The target is a eukaryotic Nudix hydrolase domain-containing protein.

Target sequence: MDPRWTKETGCPTWGFSIVICRNAQNKYLAVNETRDRGWWVPGGRLEPGEDFFQAAHRETKEEAGIDISIKGILRVEYSPMGRAGARQRVIFYAEPADESQAPKSQADEESLEARWVSVEEFMALGKLRGGELVEWGRYLDAGGAVYPREVLADEGDEVWAPTG

Starting minibinder sequence: GFEEIFRAVLEFLRNNPDPEVRVIIRVPLDDPEAKDLAKKLRREGLFAALTYMPKEETAEITVKPLTEEDIDDMPS

Folding the sequences together gives this model.
């Protein structure tokens, strides 16, 4: 029997929310990470008691100073890591809840700053912690589809039906 | 090649169990195999993360033993 898959030990999975936030000028929200990790998007691991939506809101506020409106889901990723468990990432499409909000400009323990950037501007920022902004930014710039946020639900939630 | 790098990294880390040891693999920015190499290393239970330096036209794969803290730092 695989030790990672028993009644007693379970199968560890760490959840992460990743946010691709686009404003009315078609710019994307980038965050300059601490510890010289480079520029990325808002995101992070779920805290105890959170769902993926709560984590997306919290991480974006902490790292970028922006309140968001989650419009949908771009992808759900499940990535096994040998016997160590797995990571599950939910990649959200979001827009700022209020276009007048200024991104974080002062460094703190969560991030150094945040900015609205085009894909091209993002690539010019310097070190990049990951490629998600480029990949999903290009996808969205090309008119890529966004899945309804309701595809991610709690157990027992009503079965949703697509309505116009 | 890709297969040789993968095996060499696994052998090196197996022979160097110190959790502070890490391997840096520098590749061209748009290397089509870089993401697959990182994914393959992660499938072995290692930390493997890509960072990109577009101005230098390079990327780096950082590979090391996986810790719980490192799970937060591992991008796609």
């Amino acid at each position: 029997m695989d030790p990672r898959w028993t009644k007693e030990t379970g199968c560890p999975t760490w959840g992460f929310s990743i946010v691709i936030c686009r404003n009315a000028q078609n710019k994307y929200l980038a965050v300059n990470e601490t510890r010289d990790r480079g520029w990325w998007v808002p995101g992070g691991r779920l805290e105890p008691g959170e769902d993926f939506f709560q984590a997306a809101h919290r991480e974006t506020k902490e790292e970028a100073g922006i309140d968001i409106s989650i419009k949908g889901i771009l992808r759900v990723e499940y990535s096994p890591m040998g016997r160590a468990g797995a990571r599950q990432r939910v990649i959200f499409y979001a827009e700022p809840a209020d276009e007048s909000q200024a991104p974080k400009s002062q460094a703190d323990e969560e991030s150094l700053e945040a900015r609205w950037v085009s894909v091209e501007e993002f690539m010019a920022l310097g070190k990049l912690r990951g490629g998600e902004l480029v990949e999903w930014g290009r996808y969205l710039d090309a008119g890529g589809a966004v899945y309804p946020r309701e595809v991610l639900a709690d157990e027992g939630d009503e079965v949703w039906a697509p309505t116009g | 090649g890709f297969e040789e790098i993968f095996r060499a990294v696994l052998e090196f880390l197996r022979n160097n169990p110190d959790p502070e040891v890490r391997v840096i693999i520098r590749v061209p920015l748009d290397d089509p195999e870089a993401k697959d190499l990182a994914k393959k290393l992660r499938r072995e239970g290692l930390f493997a993360a890509l960072t990109y330096m577009p101005k230098e036209e390079t990327a780096e794969i950082t590979v090391k033993p996986l810790t719980e803290e490192d799970i937060d730092d591992m991008p796609s």

All structures and outcomes here come from computational prediction, and none was measured in the laboratory.

## Candidate 1

Y52→M + P54→D + L66→A is predicted to be strongly deleterious relative to the starting design, the initial baseline. There, binder Y52 forms a backbone hydrogen bond with target L128 and rests against L128 and G130. Binder P54 lies on target M123 and L128, and binder L66 on target M81. The candidate has no reliable bound structure, perhaps because it shrinks nonpolar side chains and puts a charge on a hydrophobic patch.

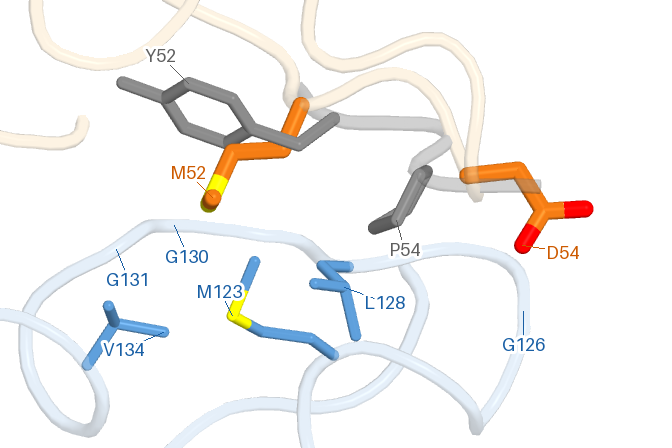
Y52→M and P54→D near target M123, L128 and G130, with old side chains gray, new ones orange and target residues blue. In every panel, a dashed line is a polar contact in that particular model; some don't hold up in repeat predictions, and the text doesn't count them.

## Candidate 2

With P54→L + M74→R + S76→D, the design is expected to be a much weaker binder. Its placement is uncertain, so only the old contacts offer clues. Besides losing the proline, it puts arginine where binder M74 meets target M81 and R87, and aspartate where binder S76 hydrogen-bonds to target E132. Both could bring like charges together.

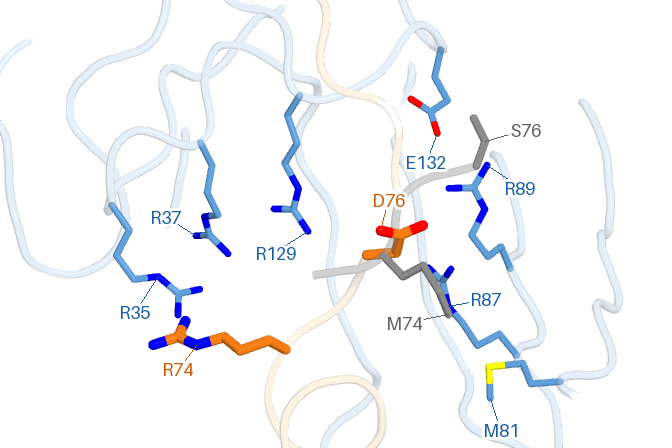
M74→R and S76→D overlaid on the baseline pose, near target M81, R87 and E132.

## Candidate 3

L50→S + P75→Y + S76→R is predicted to be deleterious. Binder position 50 only grazes target R129 either way. Binder P75 sits against target W40 and R129, whereas Y75 meets F16, M81 and R87. Binder R76 forms salt bridges with target E33 and E63 but approaches the positive R37 and R129. Binder L66, I71 and D72 also lose packing, suggesting that the bulkier tail is accommodated at its neighbors' expense.

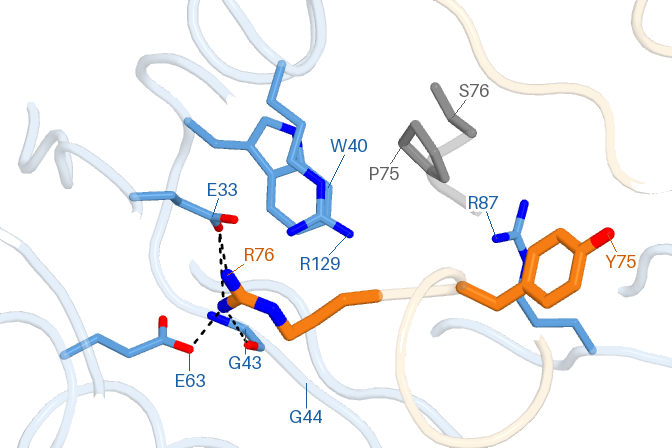
P75→Y and S76→R near target E33, W40, E63 and R87, with the old binder overlaid on the new pose.

## Candidate 4

A weaker binder is expected from R43→F + E69→R + S76→R. Binder F43 keeps the arginine's packing on target P80 and backbone hydrogen bond with G82, while binder position 69 has no persistent contact. The likelier cost lies in the tail: binder R76 gives up the serine's hydrogen bonds to target E132, and binder P75 leaves target W40.

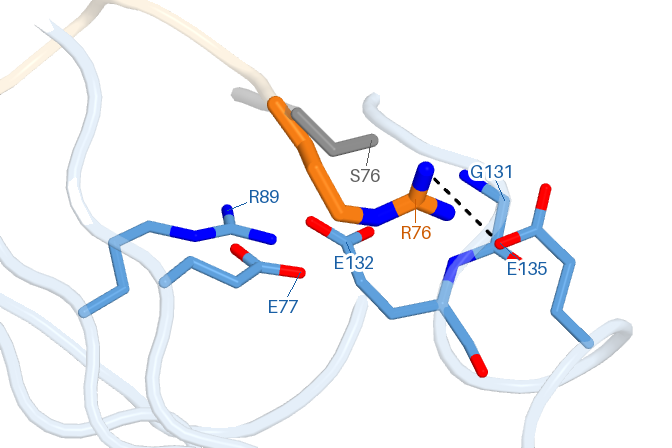
S76→R near target R89, E132 and E135.

## Candidate 5

The predicted effect of P54→G + K55→M + E68→D is strongly deleterious, and no dependable pose emerges. In the baseline, binder K55 only brushes target A124 and G126, and binder E68 only brushes R45. This points tentatively to position 54, where glycine removes both the ring that covers target M123 and L128 and the restraint that proline places on the loop.

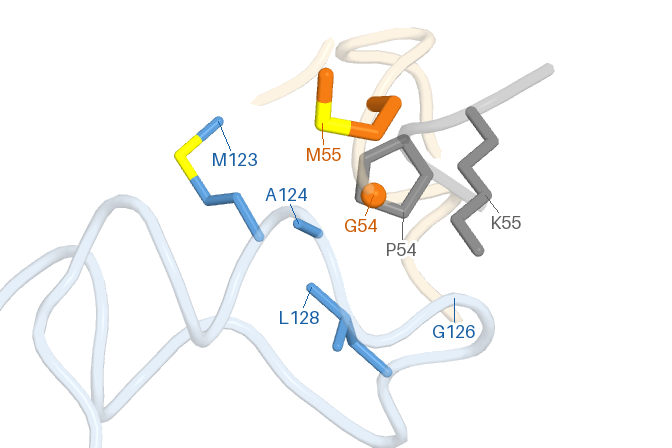
P54→G and K55→M near target M123, A124, G126 and L128.

## Candidate 6

P54→F + K55→Y + S76→R is expected to give a much weaker binder, again without a reliable bound structure. Aspartate, leucine, glycine and phenylalanine at binder position 54 have now all accompanied this result. Hydrophobicity alone therefore seems insufficient beside target M123 and L128, and proline's shape may matter, although each replacement comes with other changes.

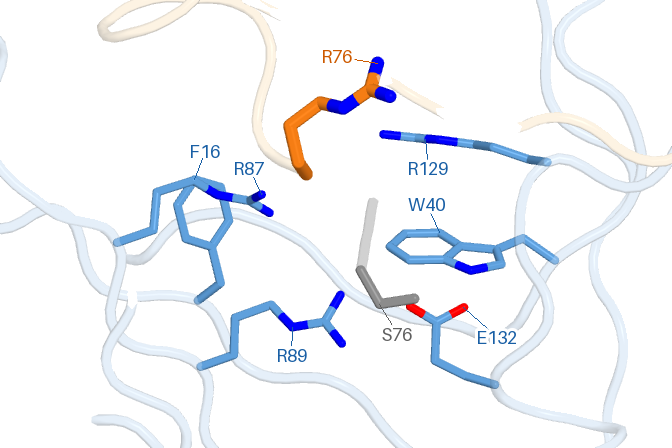
S76→R overlaid on the baseline pose, near target W40, R89, R129 and E132.

## Candidate 7

L50→R + Y52→V + K55→V is predicted to be highly deleterious. Binder V52 retains the backbone hydrogen bond with target L128 but loses the tyrosine's packing on L128 and G130, suggesting that backbone pairing needs support from a large side chain. Binder R50 lightly touches target R129 and G130, an unpromising place for a positive charge, and binder V55 only skims target M123.

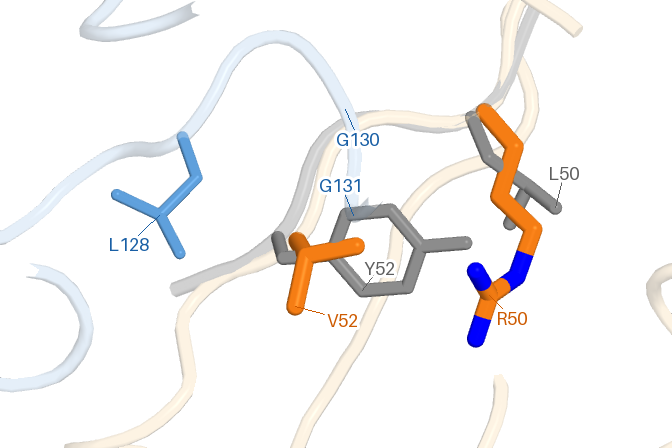
Y52→V and L50→R near target L128, G130 and G131.

## Candidate 8

With A8→E + D72→N + P75→A, the design is expected to be a much stronger binder, and it becomes the baseline. Binder position 8 makes no lasting contact before or after. Binder N72 keeps a hydrogen bond to target R45 in place of the aspartate's salt bridge. Binder A75 fits against target F16 and W40 and gains a backbone hydrogen bond to R89.

Nearby, binder L66 now meets target W14, and binder S76 lies against target W40 and R129, hydrogen-bonding to the latter. Removing the proline plausibly lets the tail settle more favorably, though the changes are not tested separately.

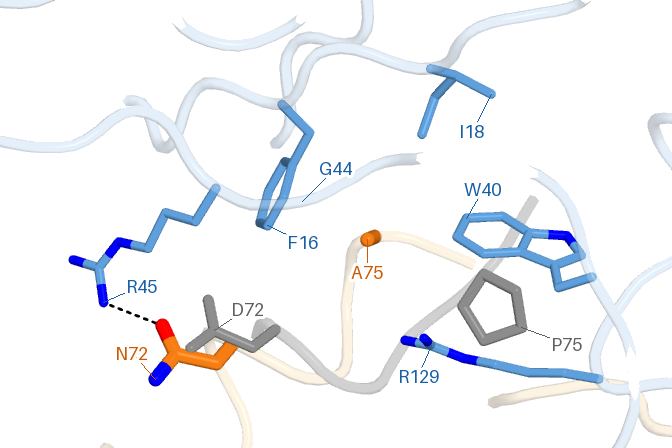
P75→A and D72→N near target F16, W40 and R45, with the old binder overlaid on the new pose.

## Candidate 9

N72→D + A75→I + S76→F is predicted to be deleterious. Binder D72 restores the salt bridge with target R45, and binder I75 reaches beyond F16 and W40 to target I18, G43 and G44. However, binder F76 cannot make the serine's hydrogen bond to target R129. Binder T51 and D73 also lose contacts with R129, and binder L66 leaves target W14. The larger tail residues may gain local packing while disturbing the wider fit.

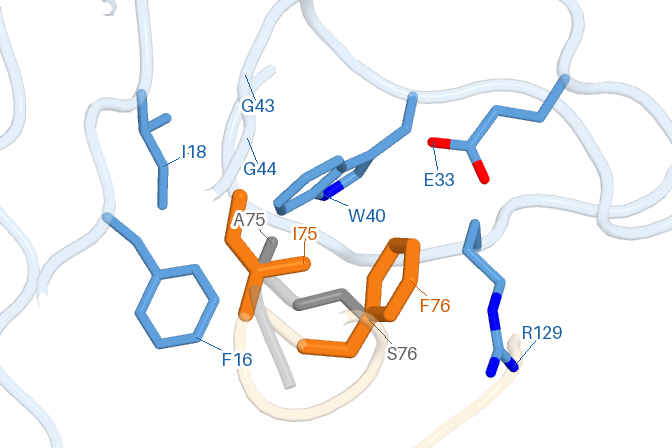
A75→I and S76→F near target F16, I18, W40 and R129.

## Candidate 10

A much weaker binder is expected from L29→V + T51→S + L66→M. Binder V29 makes only a glancing contact with target M123. Binder S51 trades packing on target R129 for a hydrogen bond to the L128 backbone. Binder M66 loses the leucine's contact with target W14, and binder M74 stops packing on target R87. New contacts elsewhere, including a salt bridge from binder D73 to target R129, apparently fail to compensate.

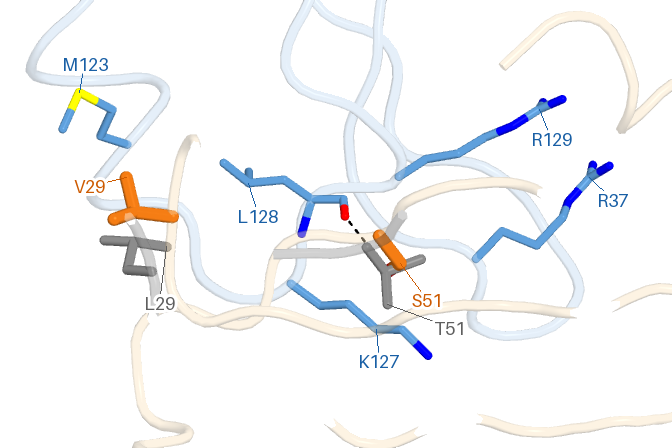
T51→S and L29→V near target M123, L128 and R129.

## Candidate 11

L66→F + N72→D + M74→L is predicted to be neutral, so the baseline stays. Binder F66 keeps target W14 and adds M81 and A84, while binder D72 regains the salt bridge with target R45. Binder L74 preserves the methionine's packing on target W14, F16 and M81 and its backbone hydrogen bond to R87, but no longer packs on R87. These nonpolar surfaces seem to accept other hydrophobic residues, although gains and losses could be cancelling.

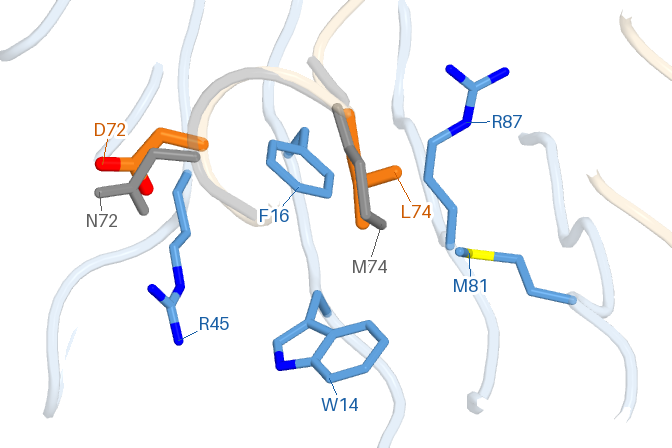
M74→L and N72→D near target W14, F16, R45, M81 and R87.

## Candidate 12

The design carrying L29→N + L66→I + A75→K is expected to be a weaker binder. Binder position 29 stays out of steady contact, and binder I66 loses target W14. Binder K75 keeps the alanine's contacts and forms salt bridges with target E33 and E63, but comes close to the positive R129. As with R76 in candidate 3, reaching these glutamates may carry a cost in repulsion and lost packing.

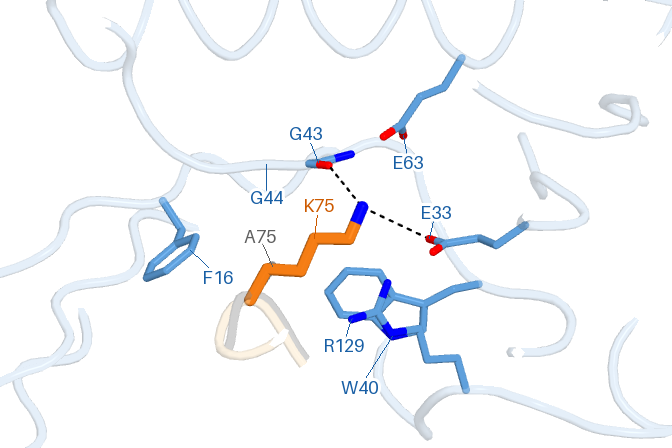
A75→K near target E33, W40, E63 and R129.

## Candidate 13

M53→F + N72→D + M74→L is predicted to be beneficial and is carried forward as the baseline. Binder M53 has no steady contact, whereas F53 packs on target K127, whose long aliphatic stem can suit an aromatic ring. Binder D72 and L74 make the same contacts as in candidate 11. That neutral result hints that F53 supplies the gain, but candidate 11 also carries F66, so the comparison is imperfect.

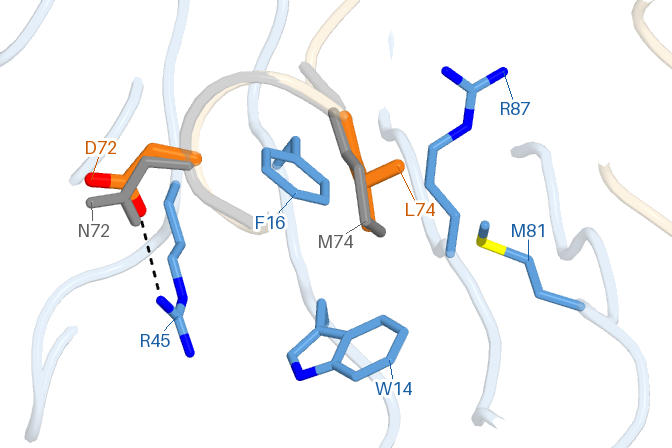
M74→L and N72→D near target W14, F16, R45, M81 and R87.

## Candidate 14

G45→L + K55→H + L66→Q is expected to yield a much weaker binder, with no trustworthy pose. Binder G45 lies just beside target M81, G82 and A84, where leucine may crowd the interface or strain the binder's loop. Glutamine at 66 replaces the hydrophobic partner of target W14 with a polar one. Binder K55 has only a marginal contact with target A124 to lose.

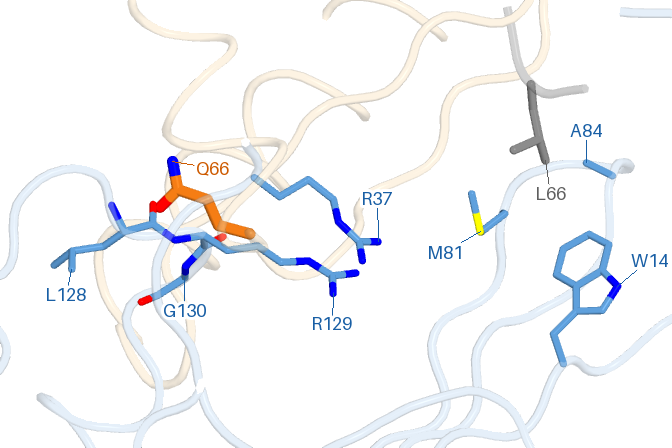
L66→Q overlaid on the baseline pose, near target W14, M81 and A84.

## Candidate 15

For R43→K + F53→L + D72→H, the predicted effect is strongly deleterious. Binder K43 keeps the backbone hydrogen bond with target G82 but loses packing on P80. Binder L53 still meets target K127, with a smaller side chain. Binder H72 loses the salt bridge and scarcely reaches target R45, making neither aspartate's ionic contact nor asparagine's hydrogen bond. Any of these could contribute.

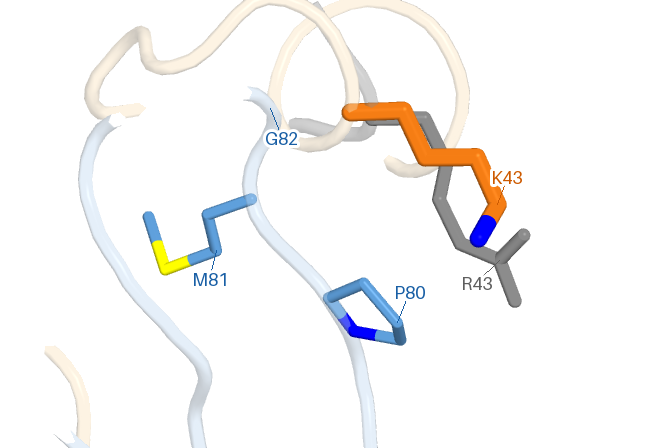
R43→K near target P80, M81 and G82.

## Candidate 16

E44→T + T51→Q + A75→I is expected to produce a much weaker binder. Binder position 44 only grazes target G82 either way. Binder Q51 keeps packing on target K127 and adds a hydrogen bond to the R37 backbone. Binder I75 retains target F16 but loses W40 and the backbone hydrogen bond to R89, while binder L66 and L74 both leave target W14. As in candidate 9, isoleucine may unseat the tail's neighbors.

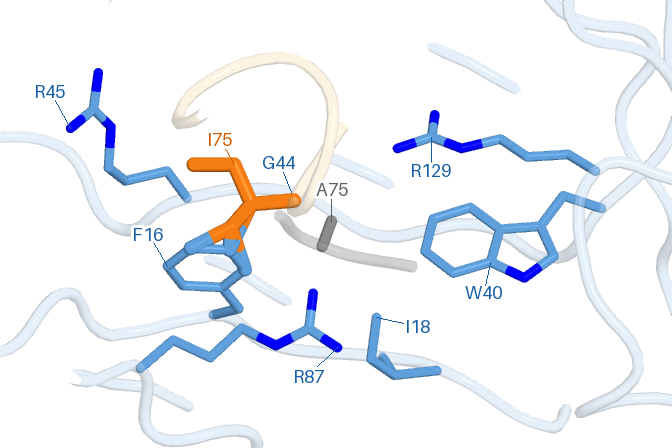
A75→I near target F16, W40 and R87.

## Final design and target preferences

Candidate 13 is the best design overall and is expected to be a much stronger binder than the start, with a confidently modelled interface. It carries A8→E + M53→F + M74→L + P75→A, with position 72 back at aspartate.

Final sequence: GFEEIFREVLEFLRNNPDPEVRVIIRVPLDDPEAKDLAKKLRREGLFAALTYFPKEETAEITVKPLTEEDIDDLAS

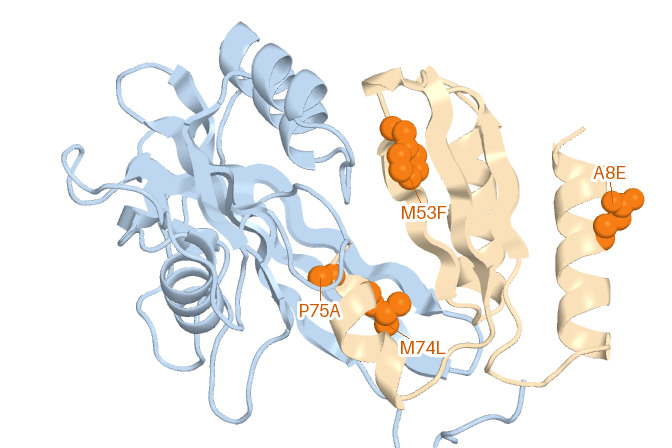
The final complex, with the target pale blue, the binder pale orange and side chains that differ from the start as orange spheres.

Along the target's M123–G130 segment, the predictions favor binder T51 and F53 against K127, Y52 pairing with the L128 backbone and covering L128 and G130, and P54 on M123 and L128. On the target's W14, F16 and M81 surface, they favor hydrophobic binder residues: leucine or possibly phenylalanine at 66, isoleucine at 71, and leucine or methionine at 74. The tail fares best with small residues, A75 against target F16 and W40 and S76 against W40 and R129, with backbone hydrogen bonds from binder 74 and 75 to target R87 and R89.

The target's arginines suit acidic or hydrogen-bonding partners: aspartate or asparagine at binder 72 for R45, and binder D73 for R35 and R37. The final model also retains binder K35 paired with target E135, and binder R43 against target P80 and G82.

The predictions disfavor replacing binder P54, shrinking Y52, losing contact with target W14, and placing bulky or positive residues at binder 75 and 76, even when these add contacts. Because every candidate combines several changes, these single-position preferences remain inferences.